Researcher: How does a small helical binder cover exposed aromatic and aliphatic side chains while also satisfying the charges around them? That is the problem at this site on a phosphotyrosine protein phosphatase I domain-containing protein from Magnetofaba australis.

The target sequence is: MLFLGLHDRARSLMAERIMQREGRGRFRAYSAGVDPADAAHPMALQWLRNLKYDVAGLRPKHWRELTEAEPPLAFDFVFTLSDEAHGEMVAGWPGQSITSHWEIPDPVLTDDDDAEQGAAFADAYRMLWNRITVFVNLPLASIDHLSIQRHLRAISEQAETA

The starting 80-residue minibinder is: SEEEEEALLERFKRVLYELIREFEENMSEEQAEEFAEAYAQMLLQVFIAAGYSDPEERFERGLEKRRRRLEEERRRRRRQ

Predicted complex (target, then binder):
Amino acid sequence: MLFLGLHDRARSLMAERIMQREGRGRFRAYSAGVDPADAAHPMALQWLRNLKYDVAGLRPKHWRELTEAEPPLAFDFVFTLSDEAHGEMVAGWPGQSITSHWEIPDPVLTDDDDAEQGAAFADAYRMLWNRITVFVNLPLASIDHLSIQRHLRAISEQAETA
Amino acid sequence: SEEEEEALLERFKRVLYELIREFEENMSEEQAEEFAEAYAQMLLQVFIAAGYSDPEERFERGLEKRRRRLEEERRRRRRQ
């Protein structure tokens, strides 16, 4: 599955690592952006390190680096984490992925003190963790495609008012 | 000092744990402890890097803002 953000420097990187841990080997998780940044955000890396995630190799990347790789990656699920990523996906996403829009407020704040910046990252992690833990507990092997889409819509709606 | 930093970390962690337990129904006690510790570590590192003279006051102000945000979220869920 793919977590698609704008810059792939915070939300999507955190989501990838959360899914790897909470999925317990059942899912291969990736992250990408539509306009990748030069580097992962330092607070995203620090937050993941504090939670004992391995942050080695985390870097922003464009989604085409994954779909045009050798061998190319195809995704059963694509989760968009920002409006910009959602717009790019609806404009022309290759392949037959099940998609859902899990909008998460951008934790990278422009004019805040450092405590508010830290709180924004904690909120982004919490929102992602809540949605991912609901998803990984869905009985995906025993429900049909329409039921999966209904569950994904419910997950996307449960924390949209942050 | 390392002793002062450890005391602040422990204080922040305890307060944040209680906040998380109040508002995060899906986290187990163990998950809430881990999240609270990570959050406390983040705040302490931010405060040290910024050189704040009163980290406890900054913590309390941030906590009040976060509590208000969480109360609004819970109130919106009840209106469904």

Modeller: All structures and effects on binding here are computed, not measured, reflecting how a prediction model rates the interface. Each variant is built on and compared with the best design so far, the reference. Changed residues are always the binder's, and their contact partners the target's.

Researcher: What about phenylalanine in place of Leu43, which grazes target Ala115 from the binder's second helix?

Modeller: It is predicted to be tolerated, and the reference stays. The ring rests against Ala115, and binder Met42 reaches Gly118, but the extra contact brings no evident benefit.

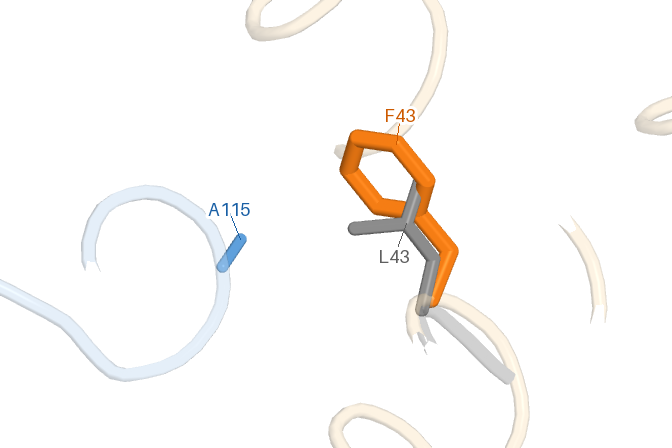
Phenylalanine in place of Leu43 near target Ala115, with the old side chain gray, the new one orange and target residues blue. Dashes in these pictures mark polar contacts in a single prediction; the discussion ignores those that don't recur across predictions.

Researcher: In that helix, Met42 lies against target Met43, Gln46 and Trp47, and Val46 against Asp114. What about leucine in place of Met42 and isoleucine in place of Val46?

Modeller: The pair is expected to enhance affinity and becomes the reference. Leu42 keeps the old partners and adds Gly118, while Ile46 adds Met43 and Ala115. These branched hydrocarbons probably fill the surface better, though neither can be credited alone.

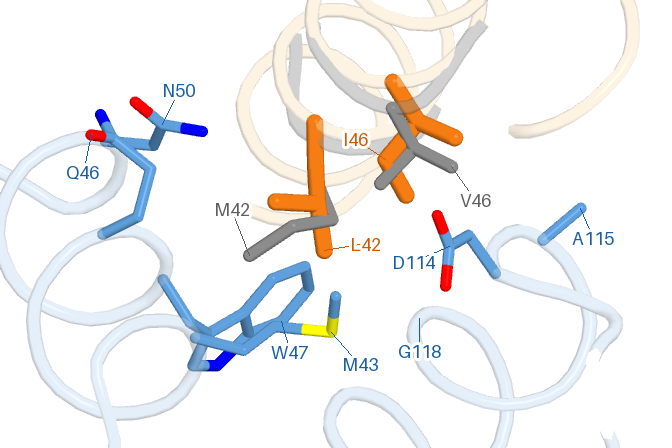
Leucine in place of Met42 and isoleucine in place of Val46, with target Met43, Trp47, Asp114, Ala115 and Gly118.

Researcher: Take phenylalanine in place of that Leu42, leucine in place of Ile46, and aspartate in place of Glu24, a loop residue that salt-bridges target Arg126 and hydrogen-bonds Asn130.

Modeller: This is computed to be unfavorable. Phe42 gains Phe121, but Leu46 holds only Asp114, and Asp24 hardly reaches either partner. The shorter acid and reshaped hydrocarbon may cost more than the ring supplies.

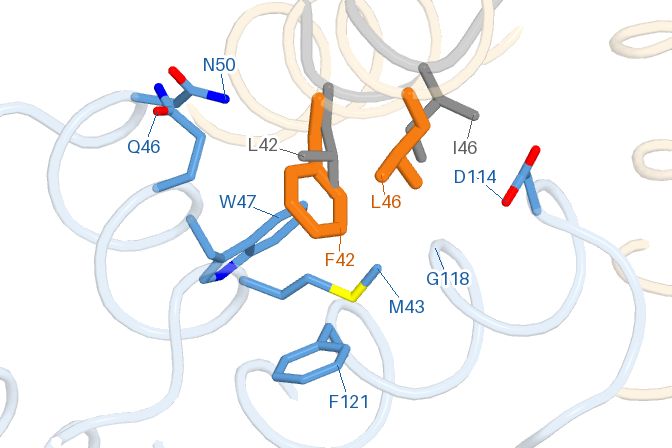
Phenylalanine in place of Leu42 and leucine in place of Ile46, with target Met43, Trp47, Asp114 and Phe121.

Researcher: What about arginine in place of Asn26, leucine in place of Tyr39 and lysine in place of Leu42? Loop residue Asn26 skims target Trp129 and Asn130. Tyr39, a turn from Leu42, covers Trp47, Ala119 and Ala122.

Modeller: The combination is predicted to be severely damaging. The binder cannot be placed reliably, so there are no contacts to interpret. A charge beside target Trp47 could be costly, as could losing the tyrosine.

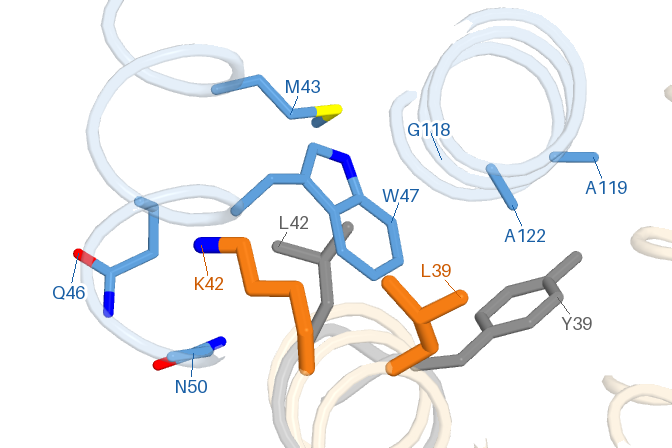
Lysine in place of Leu42 and leucine in place of Tyr39, with target Met43, Trp47, Ala119 and Ala122.

Researcher: And leucine in place of Tyr39 alone, over that same tryptophan and those alanines?

Modeller: That suffices to reduce expected affinity greatly. The binder adopts a different pose, with Leu39 against target Trp102 and Leu138. Hydrophobicity alone apparently does not reproduce tyrosine's fit at the original site.

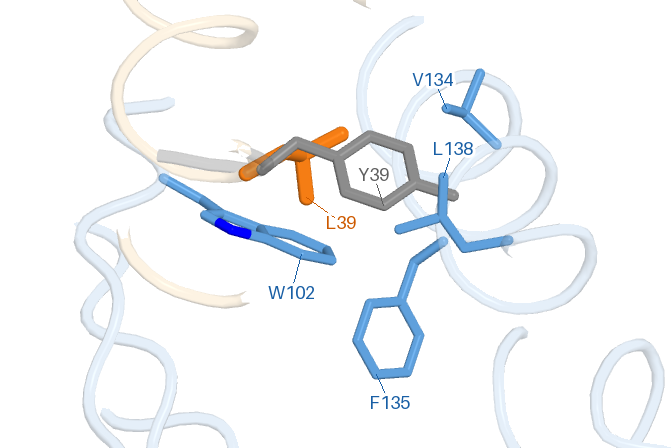
Leucine in place of Tyr39, with the old binder laid onto the new pose near target Trp102, Val134, Phe135 and Leu138.

Researcher: In the third helix, Glu73 forms a salt bridge with target Arg126 and touches Thr161. How does aspartate in place of Glu73 fare?

Modeller: It is about level by the score and is not kept. Asp73 has no lasting contact, while binder Arg58 pairs with Asp113 and binder Phe47 settles on Ala115, which may compensate.

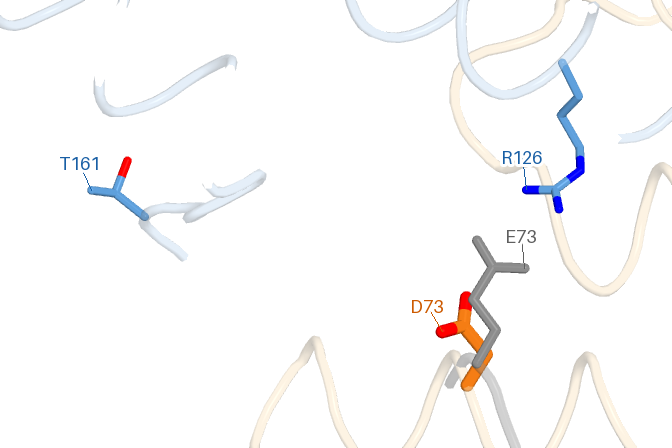
Aspartate in place of Glu73, with target Arg126 and Thr161.

Researcher: Consider serine in place of Glu24, valine in place of Tyr39 and alanine in place of Gln80. Glu24 holds target Arg126 and Asn130, Tyr39 covers the Trp47 patch, and terminal Gln80 has no regular partner.

Modeller: That variant is far inferior by the score, and its position on the target is uncertain. Valine is small and a poor helix former, and serine cannot make a salt bridge, so either could contribute.

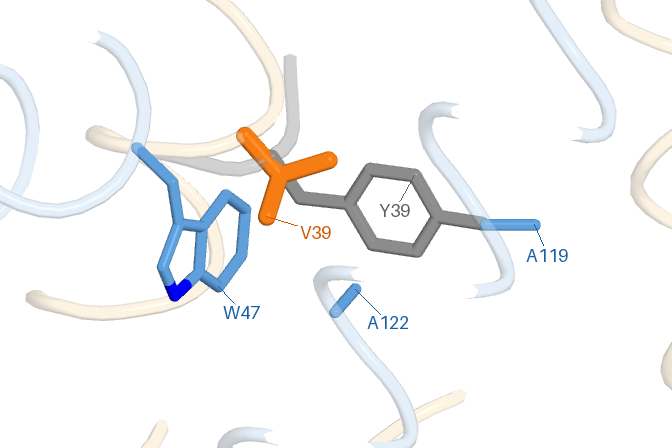
Valine in place of Tyr39, with the variant laid onto the earlier design's pose near target Trp47, Ala119 and Ala122.

Researcher: What about phenylalanine in place of Tyr39, valine in place of Ile46 and lysine in place of Leu70? The first two sit by target Trp47 and Met43 respectively, and Leu70 brushes Arg126 from the third helix.

Modeller: Together they are computed to be strongly unfavorable. The binder relocates, putting Phe39 near target Trp102 and Phe135, Val46 near Phe77, and Lys70 in a hydrogen bond with Asn137. The missing hydroxyl might matter, but so might repulsion between lysine and Arg126 in the original pose.

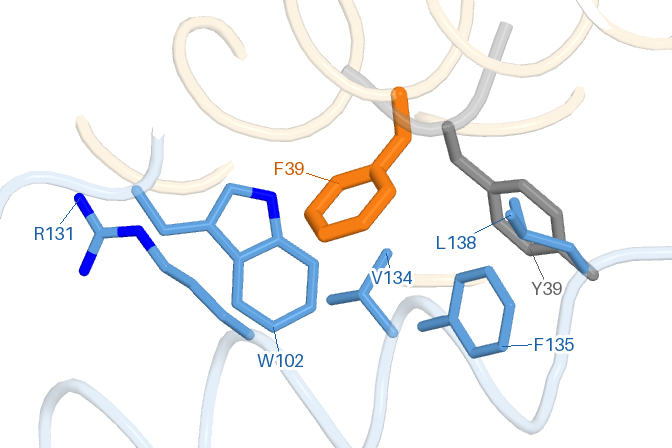
Phenylalanine in place of Tyr39, with the old binder laid onto the new pose near target Trp102, Arg131, Val134, Phe135 and Leu138.

Researcher: And glutamine in place of Tyr39, on the Trp47 patch, with leucine in place of Arg66? That third-helix arginine pairs with target Asp123 but lies near the like charge of Arg126.

Modeller: The pair is predicted to be tolerated, leaving the reference unchanged. Gln39 still meets Trp47 and Ala122, so a ring is not indispensable here. Leu66 scarcely reaches Asp123, and binder Arg69 loses a bridge to Glu116. Relief of repulsion may offset those losses.

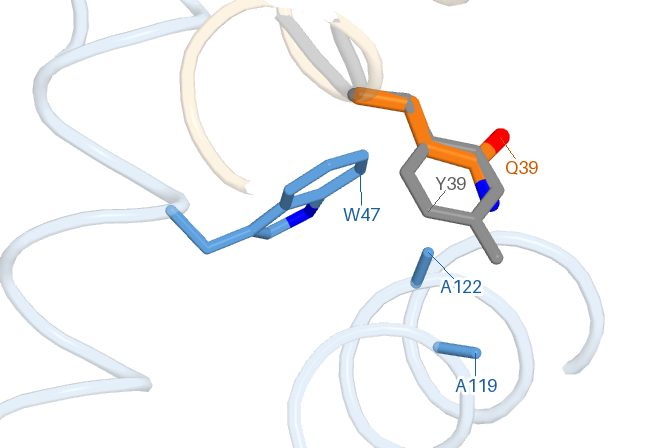
Glutamine in place of Tyr39, with target Trp47, Ala119 and Ala122.

Researcher: Binder Phe47, in the second helix, only grazes Ala115, as Leu70 does Arg126. What about valine in place of Phe47 and glutamine in place of Leu70?

Modeller: They are expected to reduce affinity sharply. Neither new residue keeps hold of the target, and binder Gln45 loses a hydrogen bond to Asn50. Such modest losses hardly explain the drop. Perhaps the old side chains support the binder's own fold.

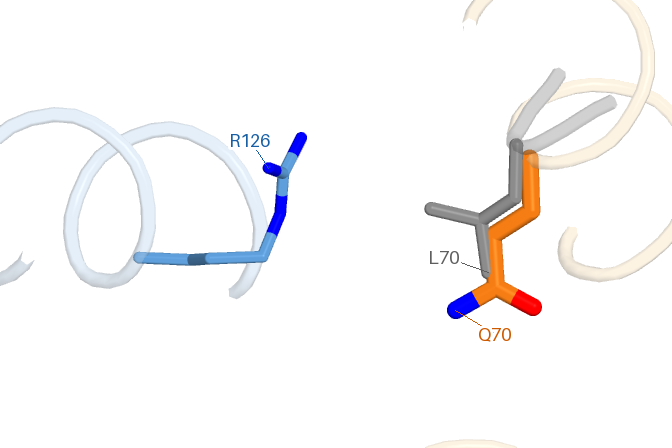
Glutamine in place of Leu70, with target Arg126.

Researcher: Take phenylalanine in place of Leu42, leucine in place of Arg66 and arginine in place of Gln80. Leu42 covers target Met43, Gln46, Trp47 and Gly118, Arg66 sits by Asp123 and Arg126, and Gln80 is free.

Modeller: This is predicted to be advantageous, and all three enter the reference. Phe42 keeps the same partners, Leu66 skims Asp123, and Arg80 stays free. Binder Tyr52 gains a hydrogen bond to Asp114's backbone and Arg58 a bridge to Asp113, though Ala38 loses its backbone bond to Asn50. Fuller packing and less repulsion are plausible reasons, but cannot be separated.

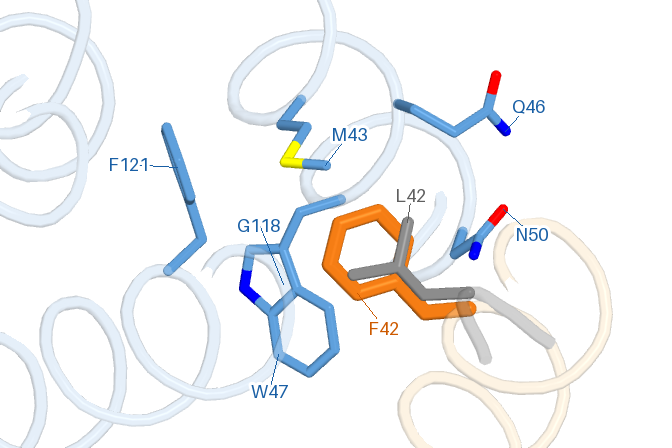
Phenylalanine in place of Leu42, with target Met43, Gln46, Trp47, Gly118 and Phe121.

Researcher: What about alanine in place of Glu18, glutamine in place of Tyr39 and leucine in place of Phe42? Glu18 is off the interface in the first helix, while both rings touch target Trp47.

Modeller: The result is inferior by the score. Gln39 retains Trp47 and Ala122, but Leu42 lacks the contact with Met43. Removing both rings may leave this patch too thinly covered.

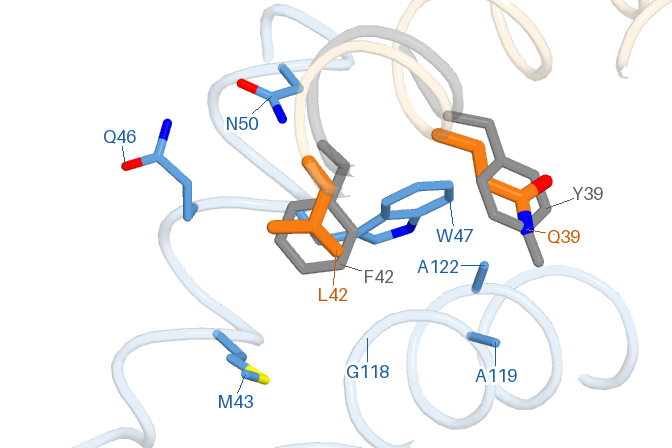
Leucine in place of Phe42 and glutamine in place of Tyr39, with target Met43, Trp47, Gly118 and Ala122.

Researcher: Glu73 still pairs with target Arg126. How does aspartate in place of Glu73 fare on this reference?

Modeller: Here it is predicted to be very damaging. Asp73 keeps the salt bridge, so the contacts do not explain it. With binder Arg66 gone, the geometry of this pairing may matter more. Tolerance in one background need not transfer to another.

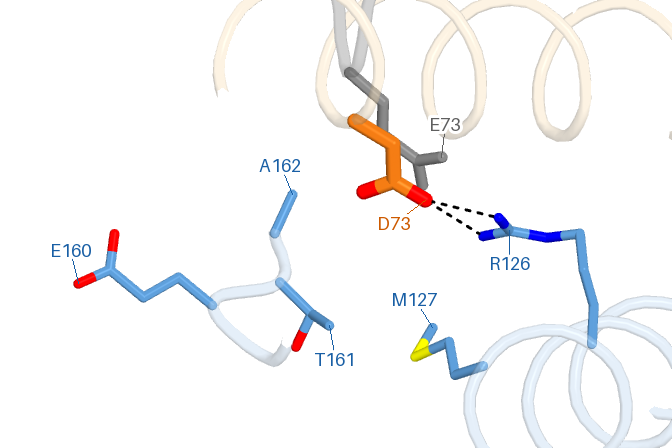
Aspartate in place of Glu73, with target Arg126, Met127, Glu160, Thr161 and Ala162.

Researcher: And arginine in place of Glu73, at that same bridge?

Modeller: It is computed to be highly unfavorable. Arg73 pairs with Asp123 and touches Met127 and Ala162, but brings positive charge beside Arg126. Turning attraction into repulsion probably outweighs the new contacts.

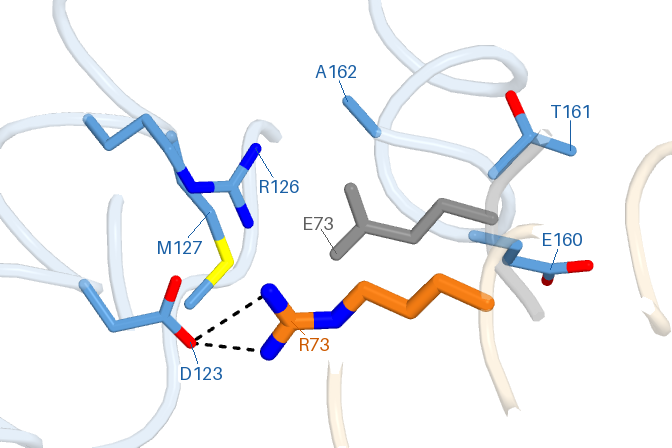
Arginine in place of Glu73, with target Asp123, Arg126, Met127 and Ala162.

Researcher: In the third helix, Lys65 pairs with target Glu116, and Leu70 now rests on Arg126. What about arginine in place of Lys65 and glutamine in place of Leu70?

Modeller: Expected affinity is much reduced. Arg65 preserves the bridge, but both Gln70 and binder Phe35 are out of contact with Arg126. Gln70 has now appeared in two large declines, suggesting that hydrocarbon suits this position, though neither variant isolates it.

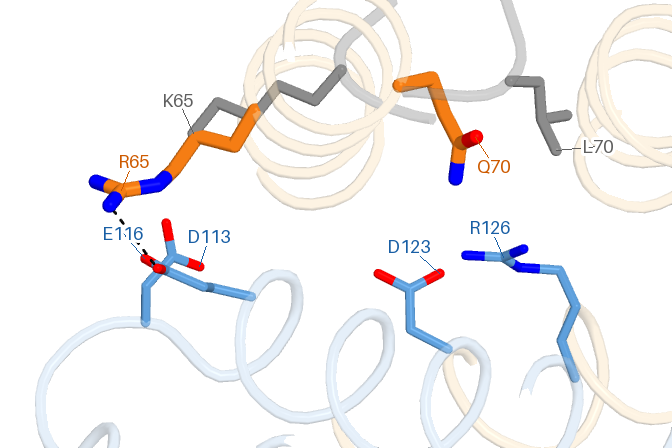
Arginine in place of Lys65 and glutamine in place of Leu70, with target Asp113, Glu116, Asp123 and Arg126.

Researcher: What about proline in place of Val15, a first-helix residue with no persistent target contact?

Modeller: It is superior by the score and becomes the reference. Pro15 is also off the interface. Binder Ile46 regains target Met43, while a few contacts lapse, including Tyr52's hydrogen bond. These shifts do not clearly explain the gain. Proline tends to bend or break helices, so it might adjust the bundle, at some risk to folding.

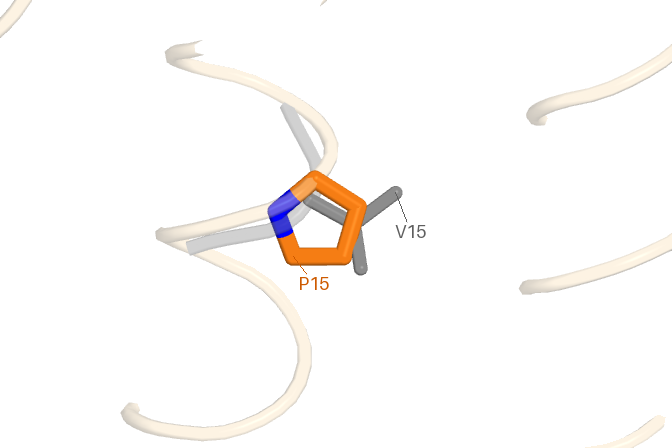
Proline in place of Val15, with no target residue close enough to be drawn.

Researcher: Consider lysine in place of Gln41, leucine in place of Phe42 and histidine in place of Tyr52. Gln41 brushes target Asn50, Phe42's patch now includes Phe121, and loop residue Tyr52 skims Asp113 through Ala115.

Modeller: This is predicted to be damaging. Lys41 leans on Asn50, but Leu42 misses Phe121, His52 has no stable partner, and binder Arg58 loses Asp113. Leucine's shorter reach may be part of the cost.

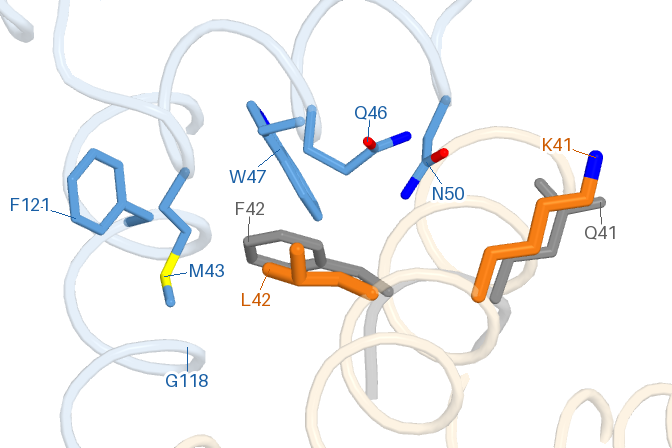
Leucine in place of Phe42 and lysine in place of Gln41, with target Met43, Trp47, Asn50 and Phe121.

Researcher: What about glutamine in place of Tyr39 and phenylalanine in place of Leu43? Tyr39 touches target Trp47 and Ala122, and Leu43 now has no regular partner.

Modeller: The pair is far inferior by the score. Gln39 keeps Trp47 and hydrogen-bonds to Gly118's backbone but leaves Ala122, while Phe43 meets Ala115 and Gly118. Each appears in an earlier tolerated variant, so they may interfere with one another or with neighboring Phe42.

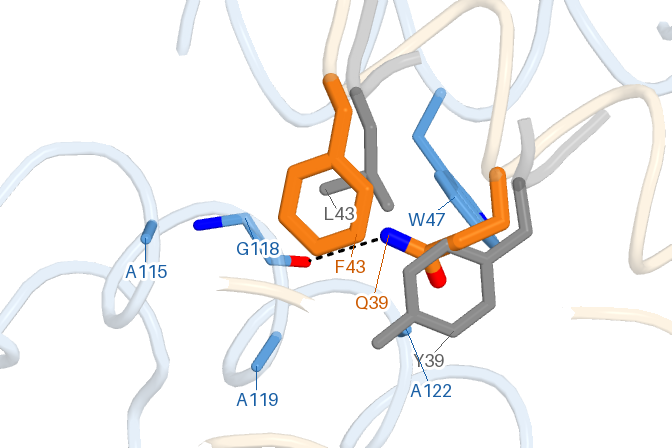
Glutamine in place of Tyr39 and phenylalanine in place of Leu43, with target Trp47, Ala115, Gly118, Ala119 and Ala122.

Researcher: Which design is best overall?

Modeller: The one carrying Pro15, Phe42, Ile46, Leu66 and Arg80. It is far superior to the start by the score, with a confidently predicted interface.

Its sequence is: SEEEEEALLERFKRPLYELIREFEENMSEEQAEEFAEAYAQFLLQIFIAAGYSDPEERFERGLEKLRRRLEEERRRRRRR

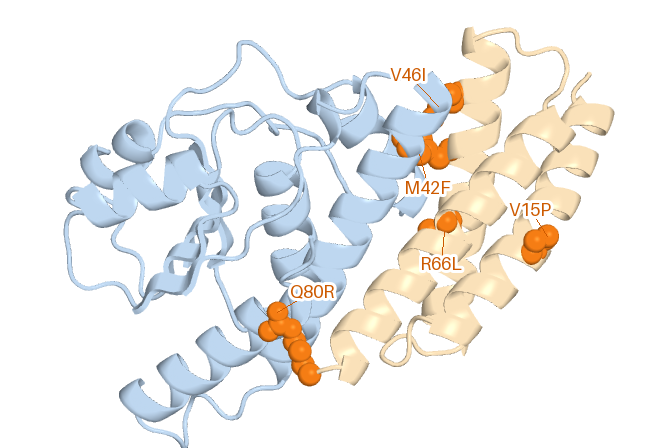
The final complex, with the target pale blue, the binder pale orange and side chains that differ from the start as orange spheres.

Researcher: What does this target want from a binder?

Modeller: The predictions favor a helix presenting aromatic Phe35, Tyr39 and Phe42 around target Trp47, with Phe42 reaching Phe121 and aliphatic Ile46 covering Met43 and Asp114. Alongside, small binder Ala38 fits against Asn50 and Leu51, while binder Asn26, Met27 and Gln31 cover Trp129.

Around that center they favor complementary charges. Binder Arg58, Lys65 and Arg69 meet target Asp113, Glu116 and Asp123 respectively. Target Arg126 receives glutamates from binder positions 24 and 73 and nonpolar contact from Leu70 and Phe35, with neutral leucine at nearby position 66.

They disfavor leucine at binder position 39, arginine at 73 and, depending on background, aspartate at 73. With less certainty, because the changes come in groups, they also argue against valine or phenylalanine at 39, glutamine there in the later references, lysine at 42, shorter residues at 24 and polar residues at 70.